The starting design was an antibody Fv set against phosphoribosyl-AMP cyclohydrolase from Pyrobaculum calidifontis, with both the heavy chain (HC) and light chain (LC) in contact. All structures and binding changes here were computed, not measured.

Target: MDAVPLATPEEAWRIAKSLNYRHIGGTVVAVVQDVETGEVLMVGHMDPVAVVLTLTTGLAHYYSTSRKRIWLKGETSGHYQIVKEFRTDCDGDAVVLKVVQIGAACHTGARSCFSSPASFKIRLNRDA

Starting Fv: VH: EVTLKESGPALVKPTQTLTLTCTFSGFSPSTKRMDGGWIRQPPGKALEWLANIIILNVKSYNPSLKNRLTISKDTSKNQVVLTMTNMDPVDTATYYCARLLRYYLYVWGQGTMVTVSS VL: DIQMTQSPSSLSASVGDRVTITCLASEDIFNQLAWYQQKPGKAPKLLIYAADNLQSGVPSRFSGSGSGTDYTLTISSLQPEDFATYYCQQYVILPYTFGGGTKVEIK

Computed backbone of the complex, before any changes:
């Protein structure tokens, strides 16, 4: 499956400049969803470079706050994220990426970081 | 250690299509990633970026050469191929292929000189 | 397009001199800048990536610095084998443009 750009370089740069990078490391928060199921796969951080590269390649890029550098999701594991939709929130400090997830999104091997072995799930039990 | 070698014609007539092939060799058993790019350098002039191809067949081209460039790869032959249409004498240059790492050009081929004349 | 302006276009220096080459980008490129060395008749060779990271096998007399739009390649003690042309390149905003080059000649 091939990835395709979501924006021209000029449009990508304009979008990147319009965002409010007020979170750690000069970033916006990225909520990442499976495009088919709507499942939240992970939460990441994007600086302006990650936004531009994501929009101009169609491949999700993130900023590592611990390593202080940009990375292409899947560059080591092969578990790339093909971006089908990029949406900004109301004040520009977060985005949603809807992706085709190749393999596991989580470093633990789970498809979603929110269903990894270490995650908690607490539910309202109304009909138990 | 991965090495790259360009191949193609040394002489092309104006209006003809140039096809250049970059062959990758020396891949380690653990990784075989063929992110490649093409750069040219007219005699005595600066380097000019032409095109990249990376994972999932994502392609990018220098817009100054709009509609003249096509980049592709054949992983079964370890090759990245550049096609450039409607060649002109101003396109006379040394053409380099390179292996990308995170968009920068960390391994270069030795280059192949292409002369465009009648 | 991002314009990459290198200066000087050429320079002459003596063995042992400290040499500084600058690269000015027309927009912030967020340290996504590489420096390449090209000796006459040879292919370019990567020296520095991400503005200040020395590529493996490159002598420690080479260093990169800068941020935003202003970037610098420094050779702390010029050697005879450093006679070459040096190019910067930004690799964040398509097209991935090179600077015009700086030719370094040994006196």
């Amino acid at each position: 499956m091939d990835a395709v750009p979501l924006a021209t370089p000029e449009e990508a740069w304009r979008i990147a400049k319009s965002l409010n990078y007020r979170h750690i490391g000069g970033t916006v928060v990225a909520v990442v969803q499976d495009v088919e199921t709507g499942e939240v796969l992970m939460v990441g951080h994007m600086d302006p470079v990650a936004v531009v590269l994501t929009l101009t390649t169609g491949l999700a890029h993130y900023y590592s706050t611990s390593r202080k550098r940009i990375w292409l999701k899947g560059e080591t594991s092969g578990h790339y994220q093909i971006v089908k939709e990029f949406r900004t929130d109301c004040d520009g400090d977060a985005v949603v990426l809807k992706v085709v997830q190749i393999g596991a999104a989580c470093h633990t091997g789970a498809r979603s970081c929110f269903s990894s072995p270490a995650s908690f799930k607490i539910r309202l039990n109304r009909d138990a | 250690e991965v090495t790259l070698k360009e191949s193609g014609p040394a002489l092309v007539k104006p209006t003809q299509t140039l096809t250049l092939t970059c062959t990758f060799s020396g891949f380690s058993p653990s990784t075989k990633r063929m992110d490649g790019g093409w750069i040219r350098q007219p005699p005595g002039k600066a380097l000019e970026w032409l095109a990249n191809i990376i994972i999932l067949n994502v392609k990018s081209y220098n817009p100054s050469l709009k509609n003249r460039l096509t980049i592709s790869k054949d992983t079964s032959k370890n090759q990245v191929v550049l096609t450039m249409t409607n060649m002109d004498p101003v396109d006379t240059a040394t053409y380099y292929c390179a292996r990308l790492l995170r968009y920068y050009l960390y391994v270069w081929g030795q280059g192949t000189m292409v002369t465009v004349s009648s | 397009d991002i314009q990459m302006t290198q200066s000087p276009s050429s320079l002459s220096a003596s063995v042992g001199d400290r040499v500084t080459i600058t690269c000015l980008a027309s927009e912030d490129i967020f340290n996504q800048l590489a420096w390449y060395q090209q000796k006459p008749g040879k292919a370019p060779k990567l020296l520095i990536y991400a503005a200040d990271n020395l590529q493996s096998g490159v002598p420690s007399r080479f260093s990169g610095s800068g941020s935003g739009t202003d970037y610098t390649l420094t050779i702390s003690s010029l050697q005879p084998e450093d006679f070459a042309t040096y190019y910067c390149q930004q690799y964040v905003i398509l097209p991935y443009t090179f600077g015009g080059g700086t030719k370094v000649e040994i006196k």

Numbering runs sequentially along each chain, and residues without an HC or LC label belong to the target. In CDR-H2, HC Leu56 made a backbone hydrogen bond with Ala3 and rested against Tyr80, Ile82 and Ile102. HC Tyr103 reached Leu53 and His61, while the LC loops covered a helical patch around Pro9, Trp13 and Val49. This design was the first reference, meaning the best so far, on which each mutant was built.

## Mutant 1: HC T31N/R102D

HC Thr31 had no stable contact, while HC Arg102 paired with Glu75 but sat near the like-charged Arg69. Carrying T31N/R102D, the binder was predicted to attach about as firmly as the reference, which stayed.

HC Asn31 was also out of contact. HC Asp102 paired with Arg69 and now faced Glu75, so the reversal probably just exchanged one attraction and one repulsion for their opposites.

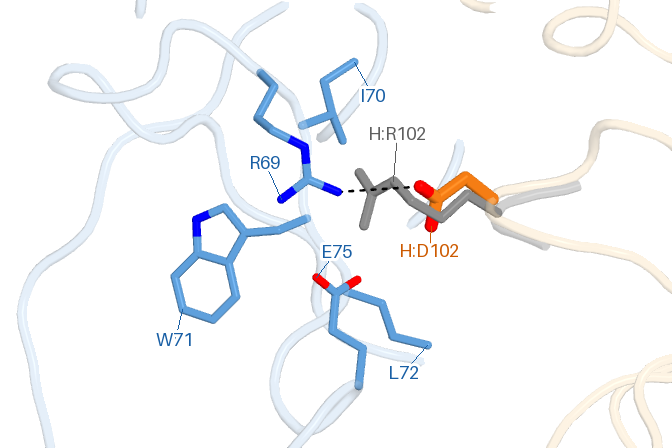
HC R102D near target Arg69 and Glu75, with the old side chain gray, the new one orange and target residues blue. The close-ups each come from a single predicted structure, whose polar contacts are dashed; only those that persist from model to model count as bonds in the text.

## Mutant 2: LC Q32R/L94P

LC Gln32 lay against Val49, and LC Leu94 against Pro9. When Q32R/L94P was modeled, the complex was stabilized, and this became the reference.

Both new residues kept the same partners, and LC Ile93 gained Val52. Proline may have stiffened CDR-L3 in a useful shape, but neither substitution was tested alone.

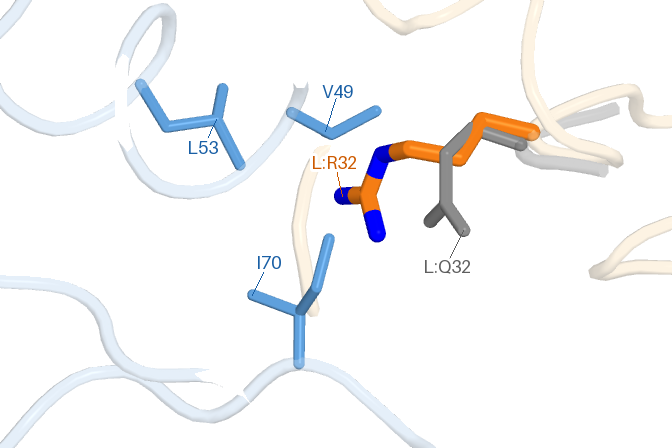
LC Q32R with target Val49, Leu53 and Ile70.

## Mutant 3: LC I93V/P94L

LC Ile93 touched Pro9, Trp13 and Val52, and LC Pro94 touched Pro9. Here's what I93V/P94L did: it left predicted affinity about unchanged, so the reference stood.

The shorter LC Val93 kept only Trp13, and LC Leu94 still met Pro9. HC Arg33 gained hydrogen bonds to Tyr80 and the Glu75 backbone, perhaps offsetting the lost packing.

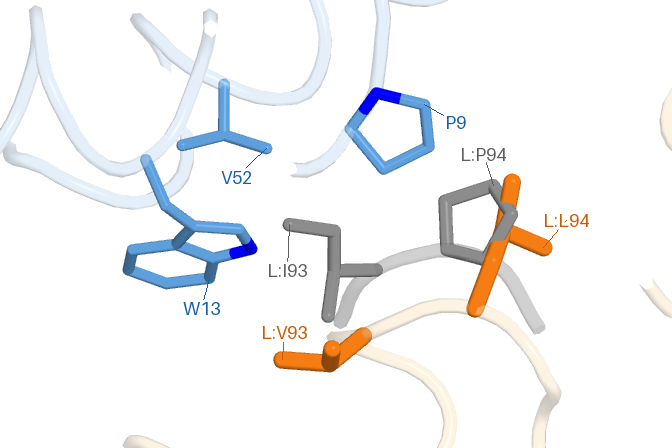
LC I93V/P94L with target Pro9, Trp13 and Val52.

## Mutant 4: HC R33L and LC P94L

HC Arg33 only grazed Leu72, Glu75 and Tyr80, while LC Pro94 sat on Pro9. The computed verdict was essentially unchanged binding, and neither substitution was kept.

HC Leu33 made no lasting contact, and LC Leu94 retained Pro9. Two hydrogen bonds elsewhere disappeared without evident cost. Apparently HC Arg33 contributed little, and either residue could serve at LC position 94.

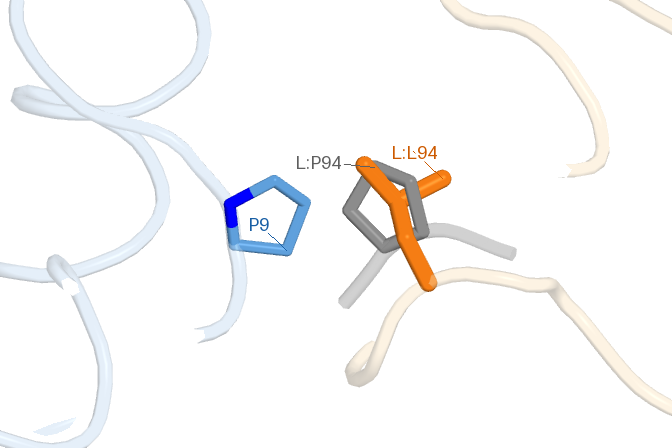
LC P94L beside target Pro9.

## Mutant 5: HC R102N and LC I93Y

In the reference, HC Arg102 merely brushed Glu75, whereas LC Ile93 fitted among Pro9, Trp13 and Val52. With these substitutions, the binder was predicted to rank far below the reference, and both were dropped.

HC Asn102 still brushed Glu75 and LC Tyr93 kept all three partners, but LC Val92 lost Val49. The bulky ring may have displaced its neighbor, although a cost from HC R102N could not be excluded.

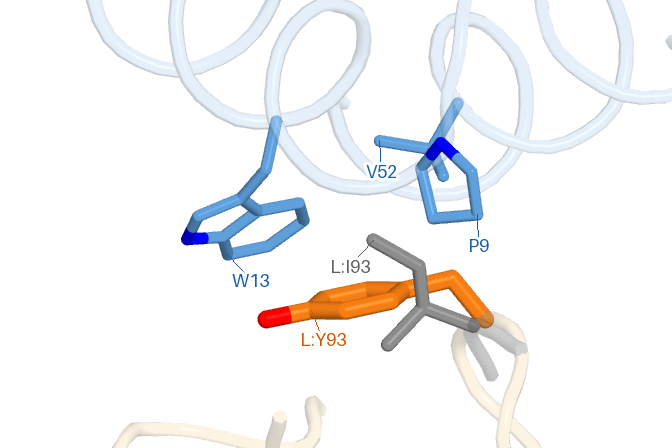
LC I93Y with target Pro9, Trp13 and Val52.

## Mutant 6: HC I55F/N57Y

HC Ile55 leaned on Tyr80, and HC Asn57 hydrogen-bonded to Asp2. Carrying I55F/N57Y, the binder was expected to hold much less firmly, so the reference remained.

HC Phe55 contacted Leu59 and Leu72 instead, and HC Tyr57 hardly reached Asp2. HC Leu56 lost its backbone bond to Ala3, and HC Val58 lost Ala3 and Leu59. The added bulk seemed to have unseated CDR-H2.

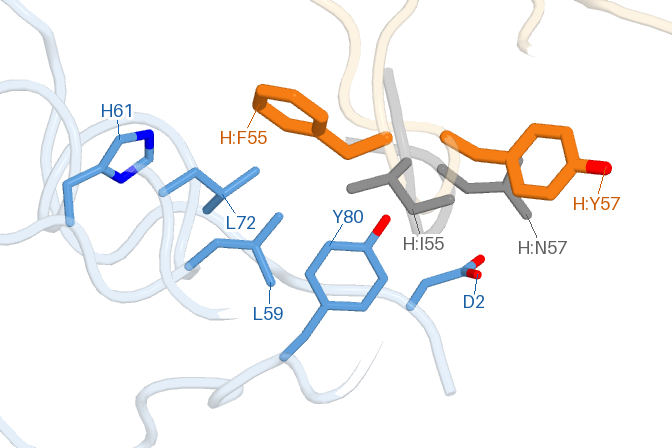
HC I55F/N57Y with target Asp2, Leu59, Leu72 and Tyr80.

## Mutant 7: HC L56F/N57Y

HC Leu56 touched Tyr80, Ile82 and Ile102 while bonding to the Ala3 backbone, and HC Asn57 held Asp2. When L56F/N57Y was modeled, the complex was about as stable as before, and the pair was not adopted.

HC Phe56 kept those contacts and spread onto Met1, Asp2 and Leu59. HC Tyr57 lay against Asp2 without the hydrogen bond. That made HC I55F the likelier problem in mutant 6, though extra packing here could have masked a cost of HC N57Y.

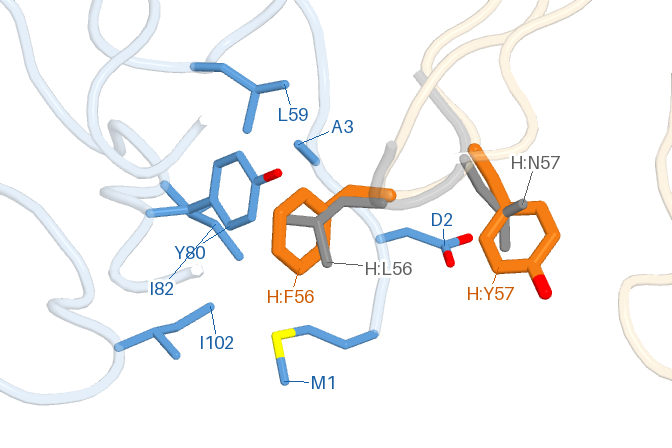
HC L56F/N57Y with target Met1, Asp2, Ala3, Leu59, Tyr80, Ile82 and Ile102.

## Mutant 8: HC S30T/S60H

Neither serine had a consistent partner on the target. What S30T/S60H did was raise predicted affinity, making this the new reference.

HC Thr30 remained out of contact, but HC His60 hydrogen-bonded to the Thr56 backbone. Histidine plausibly spanned a gap that serine was too short to cross, although the gain belonged to the pair.

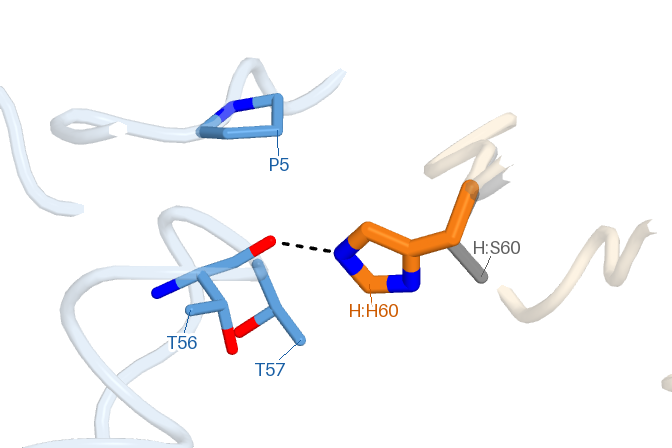
HC S60H with target Pro5, Thr56 and Thr57.

## Mutant 9: HC R33I and LC F30W

HC Arg33 skimmed Leu72, Glu75 and Tyr80, and LC Phe30 nestled against Trp13, Pro48 and Val49. The predicted verdict was slightly reduced binding, leaving the reference in place.

HC Ile33 just reached Glu75, and LC Trp30 kept the same partners. However, LC Ile93 lost Pro9 and HC Tyr103 lost its packing against His61, so accommodating the larger ring may have shifted the Fv a little.

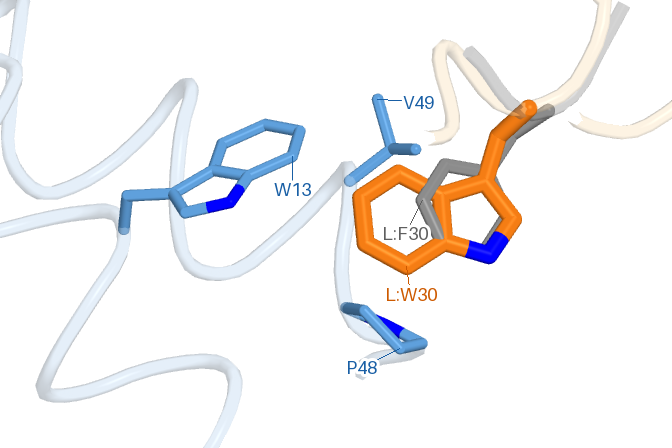
LC F30W with target Trp13, Pro48 and Val49.

## Mutant 10: HC R33I/V58T

HC Arg33 had only its glancing contacts, while HC Val58 sat against Ala3, Thr57 and Leu59. With R33I/V58T, the modeled binder ranked far below the reference and was discarded.

HC Ile33 grazed Tyr80. HC Thr58 hydrogen-bonded to the Thr57 backbone but gave up Ala3 and Leu59. Since replacing HC Arg33 had cost little in other mutants, the likelier cause was a hydroxyl where a methyl group had made nonpolar contacts. Even a new salt bridge from LC Arg32 to Asp47 did not compensate.

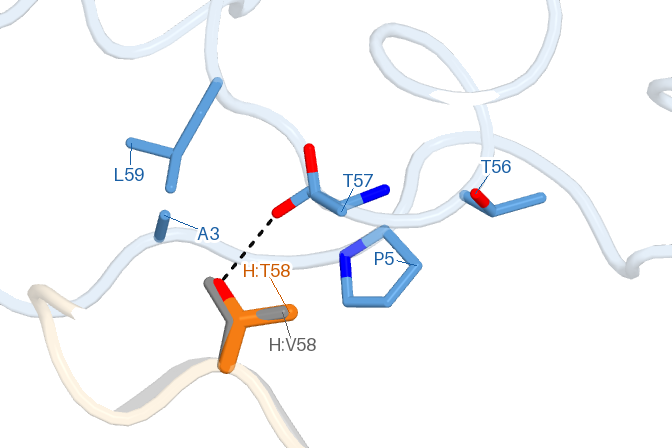
HC V58T with target Ala3, Thr57 and Leu59.

## Mutant 11: LC E27I/R32M

LC Glu27 touched and hydrogen-bonded to Trp13 and formed a salt bridge with Lys17, while LC Arg32 lay on Val49. Carrying E27I/R32M, the binder was predicted to attach with similar firmness, and the reference held.

LC Ile27 and LC Met32 kept the packing against Trp13 and Val49, respectively. The lost polar bonds may have been worth little, as is common where water competes for them.

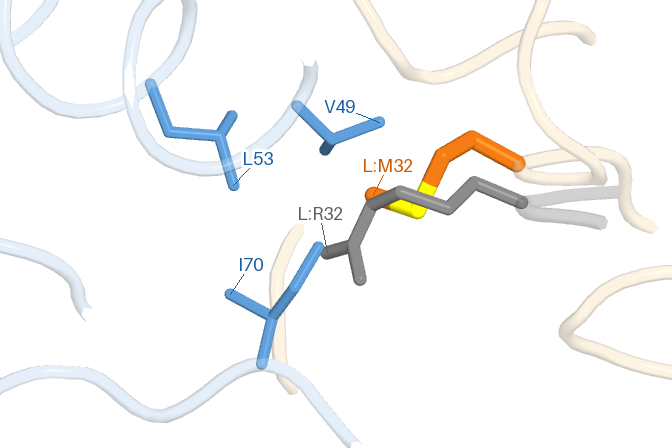
LC R32M with target Val49, Leu53 and Ile70.

## Mutant 12: HC I55M/L56V

HC Ile55 touched Tyr80, and HC Leu56 met Asp2, Tyr80 and Ile82 alongside its backbone bond to Ala3. When I55M/L56V was modeled, the complex was strongly destabilized, and the pair was rejected.

No reliable binding arrangement emerged, so contacts could not explain the result. Conceivably the shorter, beta-branched HC Val56 fitted poorly where leucine and phenylalanine had both served.

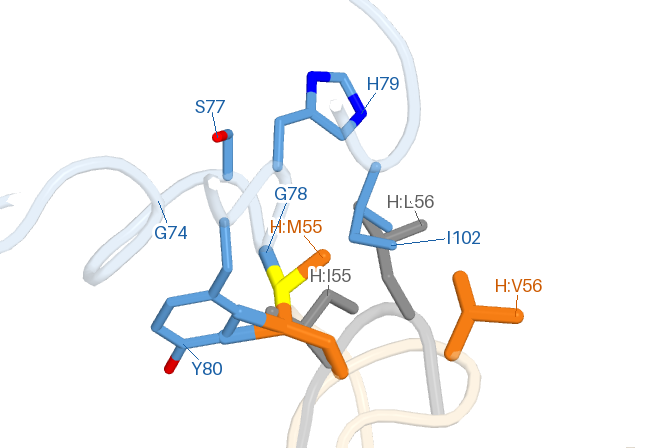
HC I55M/L56V, with the old binder laid onto the new pose, near target His79, Tyr80 and Ile102.

## Mutant 13: HC I55P/R102D

HC Ile55 rested on Tyr80, and HC Arg102 paired with Glu75 close to Arg69. Here's what I55P/R102D did: it lowered predicted affinity, so it went no further.

HC Pro55 touched Leu72 and Tyr80, HC Asp102 swapped charge partners again, and HC Tyr103 lost packing against Thr57 and His61. The charge reversal had been tolerated in mutant 1, which suggested that proline's backbone constraint was responsible.

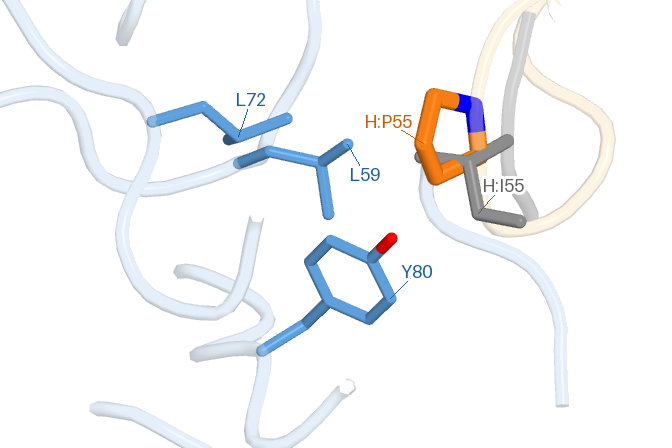
HC I55P with target Leu59, Leu72 and Tyr80.

## Mutant 14: HC I55V/Y106S

HC Ile55 contacted Tyr80, while HC Tyr106 had no regular target partner. The computed verdict on I55V/Y106S was slightly improved binding, and it became the reference.

HC Val55 kept Tyr80, HC Ser106 stayed out of contact, and HC Leu56 gained Leu59. The smaller side chain may have let CDR-H2 settle, though an indirect effect of HC Y106S was also possible.

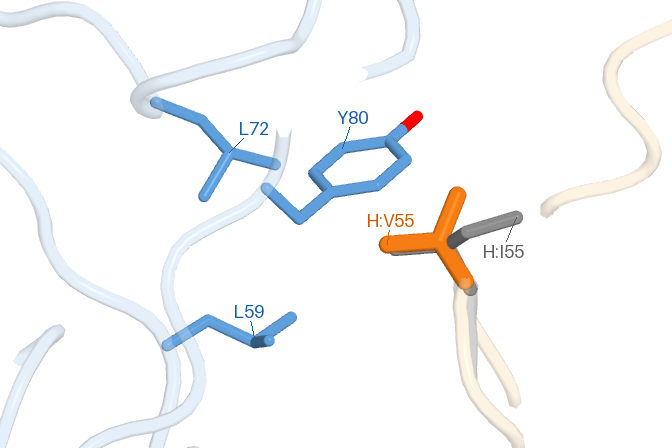
HC I55V with target Leu59, Leu72 and Tyr80.

## Mutant 15: HC T30S and LC R32Q

These substitutions restored two starting residues. HC Thr30 had no persistent contact, and LC Arg32 touched Val49. With both reverted, the binder was predicted to rank alongside the reference, which was retained.

HC Ser30 remained free of the target, and LC Gln32 still met Val49. This pointed toward HC His60 as the useful part of mutant 8. Mutant 2's gain stayed unassigned, since reverting either half alongside other changes had cost little.

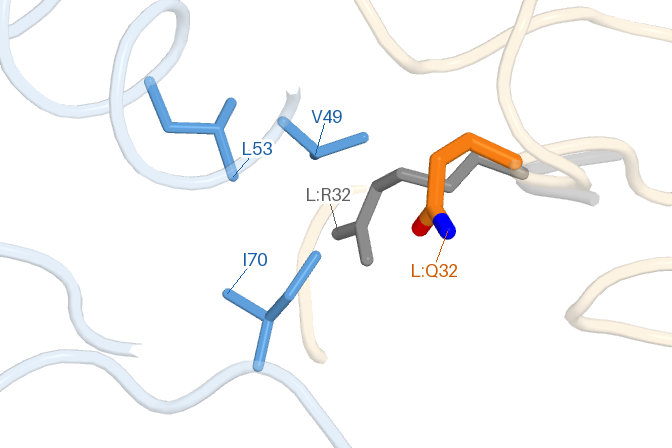
LC R32Q with target Val49, Leu53 and Ile70.

## The resulting design and what the target favored

The best design was mutant 14, carrying HC S30T/I55V/S60H/Y106S and LC Q32R/L94P. It was predicted to bind far better than the start, with a confidently modeled interface.

Final Fv: VH: EVTLKESGPALVKPTQTLTLTCTFSGFSPTTKRMDGGWIRQPPGKALEWLANIIVLNVKHYNPSLKNRLTISKDTSKNQVVLTMTNMDPVDTATYYCARLLRYYLSVWGQGTMVTVSS VL: DIQMTQSPSSLSASVGDRVTITCLASEDIFNRLAWYQQKPGKAPKLLIYAADNLQSGVPSRFSGSGSGTDYTLTISSLQPEDFATYYCQQYVIPPYTFGGGTKVEIK

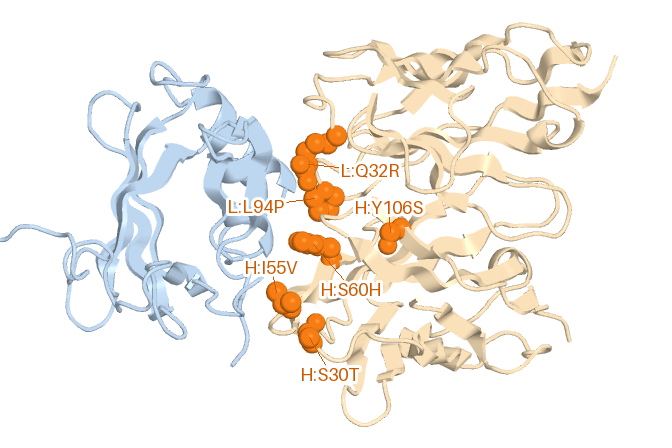
The whole final complex, with the target pale blue, the binder pale orange and side chains that differ from the start as orange spheres.

The predictions favored a closely seated CDR-H2. That meant a compact aliphatic residue like HC Val55 against Tyr80, leucine or phenylalanine at HC position 56 with its backbone bonded to Ala3, nonpolar HC Val58 against Ala3 and Leu59, and HC His60 reaching the Thr56 backbone. HC Tyr103, never varied, covered Leu53, Thr57 and His61.

On the helical patch, they favored moderately sized hydrophobic side chains, with LC Phe30, LC Val92, LC Ile93 and LC Pro94 over Pro9, Trp13, Val49 and Val52. Charge seemed to matter less at HC positions 33 and 102 and LC positions 27 and 32.

The choices to avoid, all inferred from paired substitutions, were phenylalanine, methionine or proline at HC position 55, valine at HC 56, threonine at HC 58, tyrosine at LC 93 and, more mildly, tryptophan at LC 30.